# Fitting a nanobody to ribosomal protein uL5

The surface this nanobody covers on uL5, a large ribosomal subunit protein from Methanoculleus marisnigri, is built from short helical stretches, a piece of strand and neighbouring loops. It mixes aspartates and glutamates with polar and hydrophobic side chains. Nothing here has been measured: the structures and every effect on binding are a model's predictions.

Target sequence: MTAMKDIYIDKVVVHMGVGESGERLVKAEDLVKQITGQKPVRTIAKRTQPAFGIRKGAPIGCKVTLRRENAEKFITTALDIIERRLAPSQFDRTGNVSFGIEEHTDFPGMSYDPTIGIYGMDVNVVLEYKGARIARRSVERRKLPADQKVNKEEAIAFMCENYRVEV

Starting nanobody: QVQLVESGGGLVQAGGSLRLSCAASGSIRGINKSGWYRQAPGKQRELVATISSYGRELYADSVKGRFTISRDNAKNTVYLQMNSLKPEDTAVYYCRHKRRLGPVTDTYWGQGTQVTVSS

Modelled complex:
Amino acid sequence: MTAMKDIYIDKVVVHMGVGESGERLVKAEDLVKQITGQKPVRTIAKRTQPAFGIRKGAPIGCKVTLRRENAEKFITTALDIIERRLAPSQFDRTGNVSFGIEEHTDFPGMSYDPTIGIYGMDVNVVLEYKGARIARRSVERRKLPADQKVNKEEAIAFMCENYRVEV
Amino acid sequence: QVQLVESGGGLVQAGGSLRLSCAASGSIRGINKSGWYRQAPGKQRELVATISSYGRELYADSVKGRFTISRDNAKNTVYLQMNSLKPEDTAVYYCRHKRRLGPVTDTYWGQGTQVTVSS
């Protein structure tokens, strides 16, 4: 019998794109740290955008990658905020699940400060098979076959069964 | 299409109370957050209070303990009870509903109702 493939959350990536450097970016970094408990890294502009005064390479956002317990705590709260509802279009073919949270004040413990304002964030959940890591370590560094990646239907089932998501 | 109509504003003396209502015309499904915002002349619109579909309430520090937000889900109506009003509360008050249906989000704003608190 083929062994049952165990699916788990490999990581959760949280990104605040603020589209500018300076004070607003610093505030976004502070908010991400407060919400996730983990210090973010800055993300940079990939092209110059003169209409917004953005030069290529300028820091315009921040992100954090959460794993294990930190990912679990965050995703449980984040899913409650969006009322545990996702559409099929938010699942890709390789085990990624994406959704946005428009207002950081939706998180417990966050208060409204008019000098900070309101920040949105993007959440990307990466699902993986536990066997996929073991196979990579036991074999020379080869790309995994397509059947070693979580597919869309499996990702939907996993989120519905384990996180009470409605799709 | 969908219109939000505020009511309950007016002129009141400091220390008084008002209750704002915001009713939606028509049926709106998927409302996951409702709230009140205010804008004084020459200032930016600011959050006063919000309430989520599972009852999480959020208040600006300036109104905590004095204002109470509530929602009637059956009527898609949101209320703001404003007690111990101060002249600083003078503003146009706007209600807002946010709807989330999967990846699609919509925001609906009311036209505003004037609240004036005299000293």

Numbering is sequential along each chain and follows no antibody scheme. At the start, binder Lys33, Arg96 and Lys98 form salt bridges in the cluster of target Glu102, Glu103 and Asp106. The binder's CDR2 loop spans from target Asp80 to Ser111, while CDR3 reaches target Ala87 and Gln90. Each mutant is compared with the parent sequence, meaning the best design so far.

## 1. Lys98Arg and Arg100Tyr

These CDR3 mutations are predicted to destabilize the complex. Beforehand, binder Lys98 pairs with target Glu102, and binder Arg100 rests against target Ile82 while hydrogen-bonding to the Gly100 backbone. The mutant cannot be placed reliably. Tyrosine's lack of charge is a plausible cause, but the mutations are not separated.

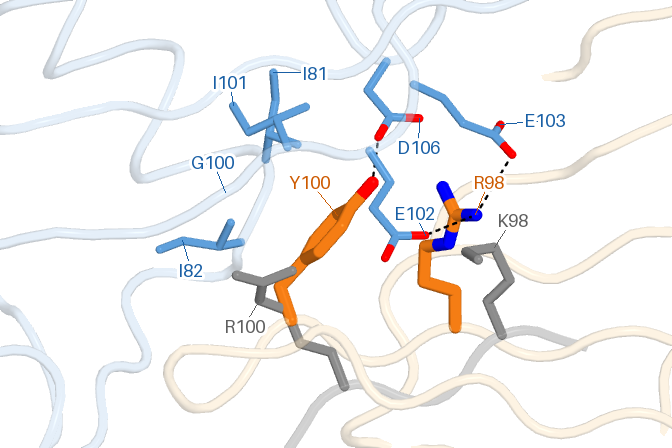
Lys98Arg and Arg100Tyr near target Ile82, Gly100 and Glu102, with old side chains gray, new ones orange and target residues blue. Each close-up shows one of several predicted models, with close polar atoms joined by dashes; the text follows the consensus of the predictions, so the two can differ.

## 2. Leu58Phe and Pro103Leu

This pair gives a predicted loss. Binder Leu58, in CDR2, lies against target Thr105 and Ser111, and binder Pro103, in CDR3, against target Ala87 and Gln90. The larger replacements may crowd these spots, although no dependable pose emerges to show it.

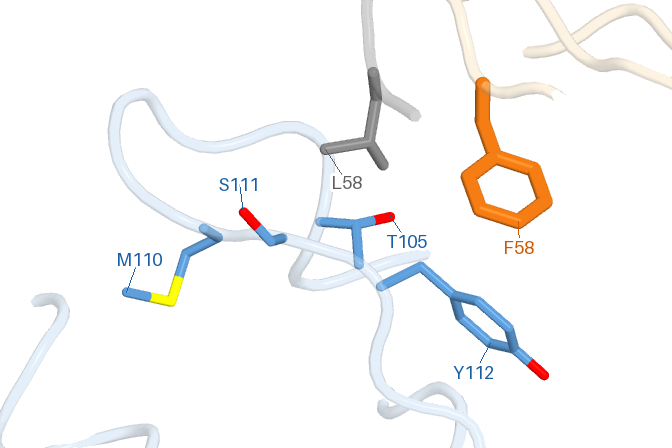
Leu58Phe beside target Thr105, Met110, Ser111 and Tyr112.

## 3. Arg56Pro and Pro103Arg

Together these are expected to reduce affinity. Arg56 in CDR2 hydrogen-bonds to the target backbone at Thr105, Phe107 and Met110. Proline cannot donate such bonds, and removing the ring at binder position 103 may loosen CDR3. The mutant's own contacts are uncertain.

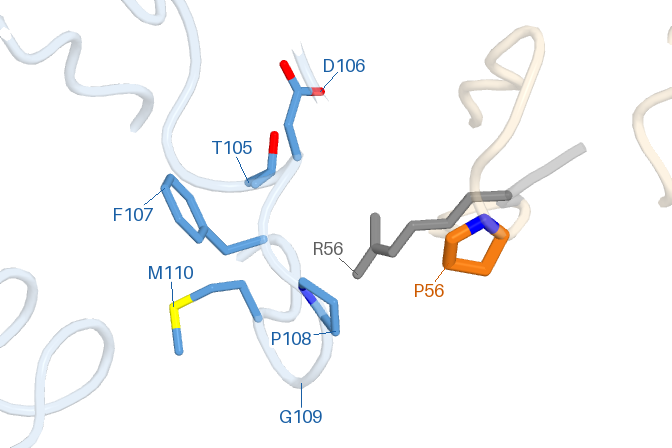
Arg56Pro, overlaid on the parent pose, along target Thr105 to Met110.

## 4. Arg56Gln and Leu58Phe

A predicted loss follows from these CDR2 mutations, with no trustworthy pose. Glutamine can donate hydrogen bonds, but it is neutral and perhaps too short to reach the target backbone as arginine does. Phenylalanine may also disturb the fit against target Thr105 and Ser111.

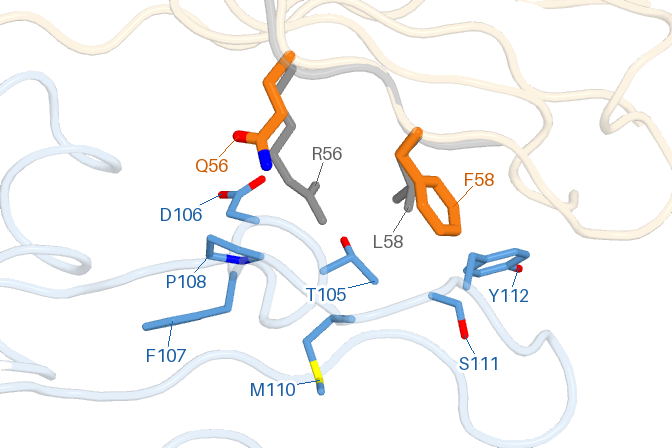
Arg56Gln and Leu58Phe, overlaid on the parent pose, near target Thr105, Phe107, Met110 and Ser111.

## 5. Tyr54Arg and Lys98Arg

These mutations are predicted to stabilize the complex, and both enter the parent sequence. In CDR2, Tyr54 leans on target Asp80 and Glu83; Arg54 stays against Asp80 and adds a salt bridge to it. Binder position 98 switches its pairing from target Glu102 to Glu103 and Asp106, plausibly because arginine's broad guanidinium group can span neighbouring carboxylates.

Binder Arg100 takes over target Glu102, while binder Lys33 trades packing against target Asp106 for a hydrogen bond to target Thr105. Fuller charge pairing probably explains the gain, though neither mutation can be credited alone.

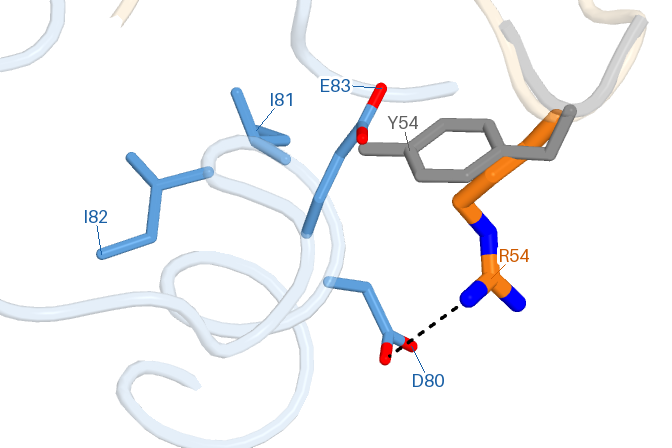
Tyr54Arg beside target Asp80 to Glu83.

## 6. Arg98Lys and Pro103Gly

The result is a large predicted loss. The mutant replaces the arginine bridging target Glu103 and Asp106 and the proline touching target Gln90, and its position is unresolved. Lysine keeps the charge but may not span the same acids, while glycine may make CDR3 too flexible.

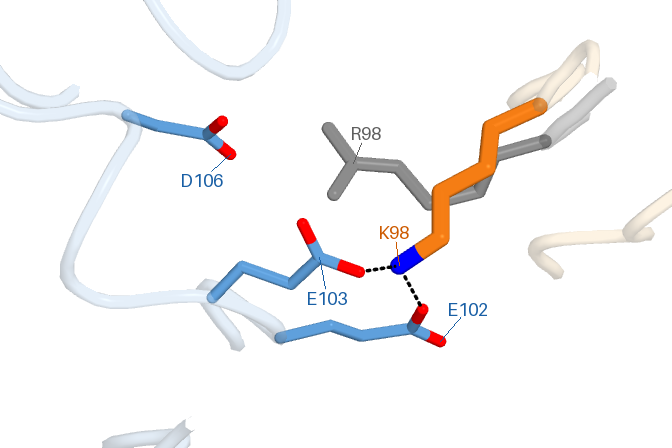
Arg98Lys with target Glu102, Glu103 and Asp106.

## 7. Arg100Asn and Pro103Gln

This combination is expected to reduce affinity sharply. In the parent sequence, Arg100 engages target Ile82, Gly100 and Glu102, and Pro103 meets target Gln90. Short, neutral asparagine cannot form the salt bridge, a likely cost, although the new contacts cannot be read with confidence.

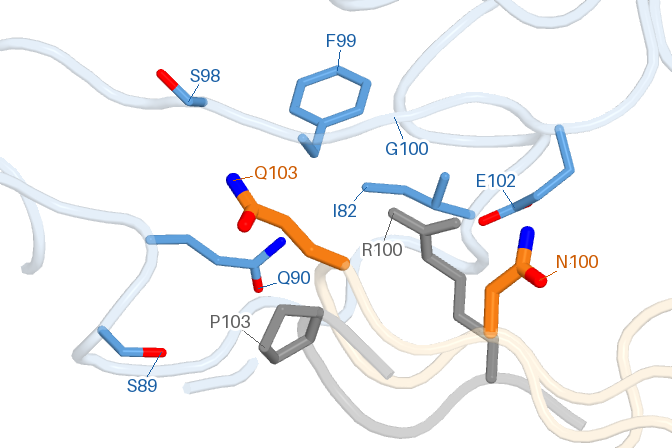
Arg100Asn and Pro103Gln, overlaid on the parent pose, near target Ile82, Gln90, Gly100 and Glu102.

## 8. Ser34Met and Arg100Tyr

The pair is predicted to destabilize the complex greatly. Ser34 in CDR1 has no steady target contact, and the mutant has no reliable pose. Tyrosine at binder position 100 again accompanies a loss, suggesting that an aromatic ring poorly replaces a positive charge beside target Glu102.

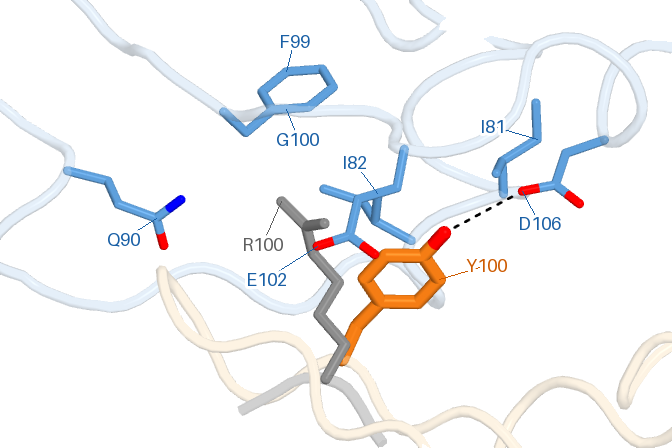
Arg100Tyr among target Ile82, Gly100 and Glu102.

## 9. Lys33Tyr and Arg96Tyr

These tyrosines bring a steep predicted loss. Lys33 in CDR1 pairs with target Glu103 and Asp106, and Arg96 in CDR3 with the same Glu103. No convincing arrangement is found for the mutant; bulky neutral rings presumably serve this acidic cluster less well than flexible, charged chains.

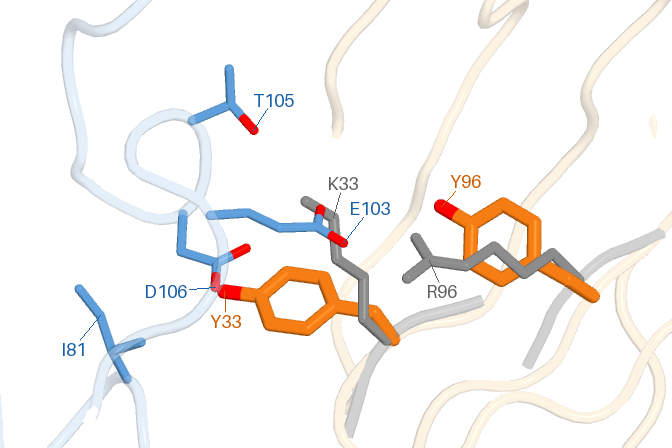
Lys33Tyr and Arg96Tyr, overlaid on the parent pose, near target Glu103, Thr105 and Asp106.

## 10. Arg54Ser and Pro103Ala

These mutations are expected to reduce affinity. Binder Ala103 still touches target Gln90, as proline does, but binder Ser54 loses the salt bridge to target Asp80 and finds no lasting partner. That points toward position 54, without excluding a cost from losing proline's rigidity.

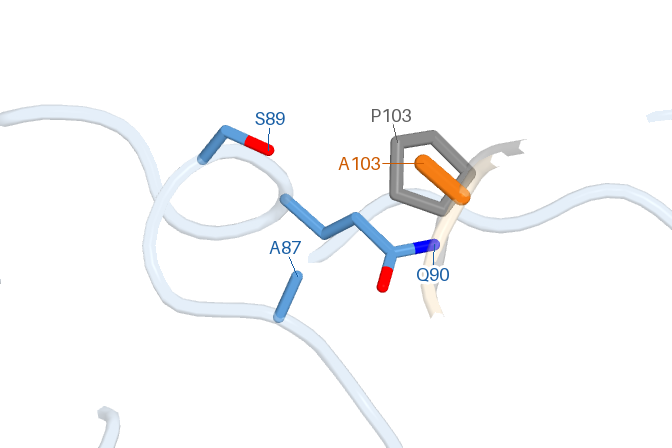
Pro103Ala beside target Ala87, Ser89 and Gln90.

## 11. Arg54Tyr and Arg98His

Here the predicted loss is large. The parent's arginines pair with target Asp80, Glu103 and Asp106, whereas tyrosine is uncharged and histidine is mostly so at neutral pH. Lost charge pairing is a reasonable inference, though the mutant's placement remains doubtful.

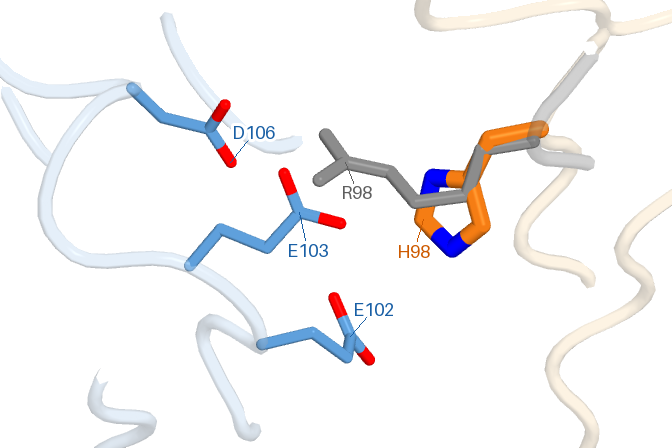
Arg98His, overlaid on the parent pose, with target Glu102, Glu103 and Asp106.

## 12. Arg56Ile and Leu58Ile

The isoleucines are predicted to destabilize the complex severely, and no clear pose results. At binder position 56, a hydrocarbon side chain cannot hydrogen-bond to the target backbone. At 58, branching closer to the main chain may spoil the fit leucine has with target Thr105, Ser111 and Tyr112.

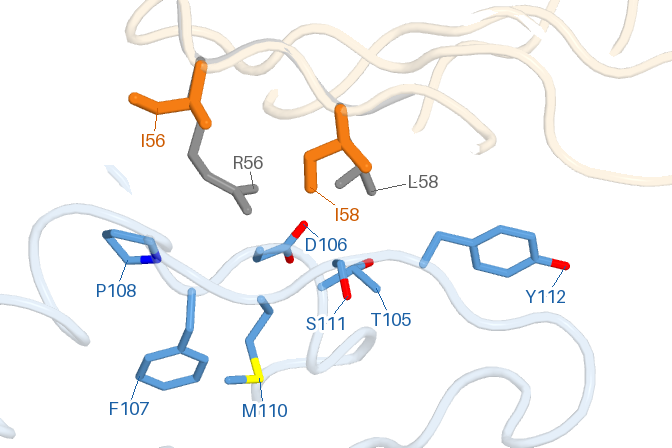
Arg56Ile and Leu58Ile, overlaid on the parent pose, near target Thr105, Phe107, Ser111 and Tyr112.

## 13. Asn32Gly and Arg100Lys

This mutant shows a large predicted loss and adopts a different pose. Asn32 in CDR1 sits against target Glu83, whereas Gly32 only grazes target Glu102. Binder Lys100 pairs with target Asp122, leaving arginine's partners behind. Charge alone may therefore be insufficient at 100, although the glycine could also drive the shift.

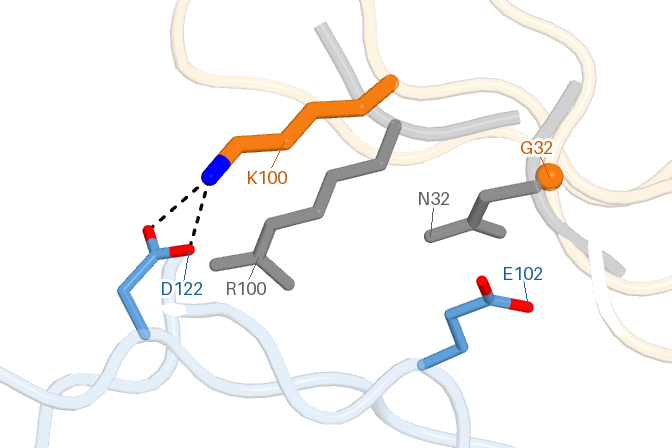
Asn32Gly and Arg100Lys with target Glu102 and Asp122, the parent binder overlaid on the new pose.

## 14. Arg56Ile and Gly102Pro

These changes are expected to reduce affinity substantially. Isoleucine again removes the side chain that bonds to the target backbone. Binder Gly102 only brushes target Ala87 and Gln90, but proline there may distort CDR3. Without a credible pose, both explanations stay tentative.

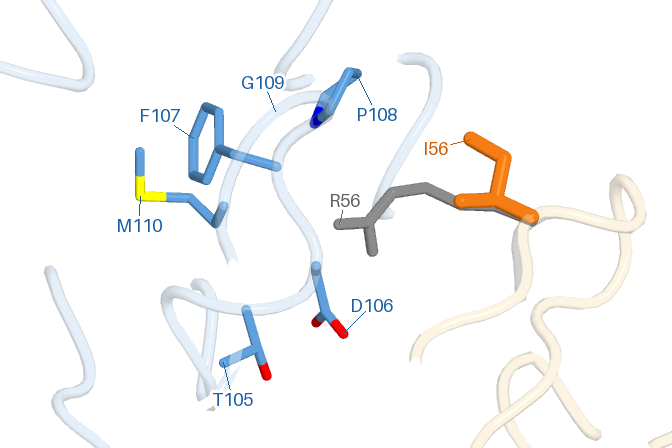
Arg56Ile, overlaid on the parent pose, along target Thr105 to Met110.

## 15. Ser34Met and Thr107Tyr

This pair gives a large predicted gain, and both mutations are kept. Thr107 in CDR3 has no persistent target contact, but Tyr107 lies against target Glu103 and hydrogen-bonds to it, likely thanks to its longer reach. Binder Lys33 gives up its hydrogen bond to target Thr105.

Unlike the tyrosines tried at binder positions 33, 96 and 100, this one displaces no positive charge. Binder Met34, like serine, makes no steady target contact, so the contacts point to Tyr107, though methionine could help from within the nanobody.

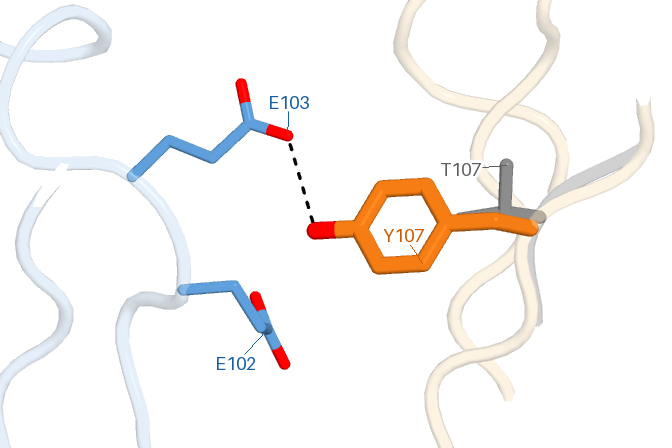
Thr107Tyr beside target Glu102 and Glu103.

## What this target wants from a binder

The best design is mutant 15, which carries Ser34Met, Tyr54Arg, Lys98Arg and Thr107Tyr. Its interface is confidently modelled, with a large predicted gain over the start.

Final sequence: QVQLVESGGGLVQAGGSLRLSCAASGSIRGINKMGWYRQAPGKQRELVATISSRGRELYADSVKGRFTISRDNAKNTVYLQMNSLKPEDTAVYYCRHRRRLGPVTDYYWGQGTQVTVSS

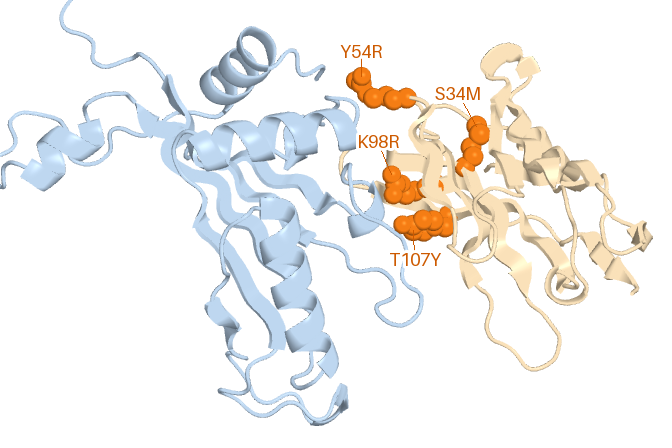
The final complex, with the target pale blue, the binder pale orange and side chains changed from the start as orange spheres.

The predictions favor long, positive side chains around target Glu102, Glu103 and Asp106: binder Lys33, Arg96, Arg98 and Arg100, supported by hydrogen bonds from binder Thr105 and Tyr107. Along the adjoining target stretch, they favor binder Arg56, which finally bonds to the backbone of target Thr105 and Asp106, and binder Leu58, which joins framework Leu47 against target Tyr112.

Elsewhere, binder Ser53 hydrogen-bonds to target Glu83 and compact binder Pro103 meets target Gln90. Binder Arg54 is retained, but its salt bridge to target Asp80 is not among the final contacts, so its role is less certain.

Because the mutations come in pairs, lessons about single positions are inferences. With that caution, the predictions argue against neutralizing or shortening the basic side chains, reshaping Leu58, and adding or removing prolines in the contacting loops. They favor keeping the charged network and adding contacts from positions that do not yet reach the target.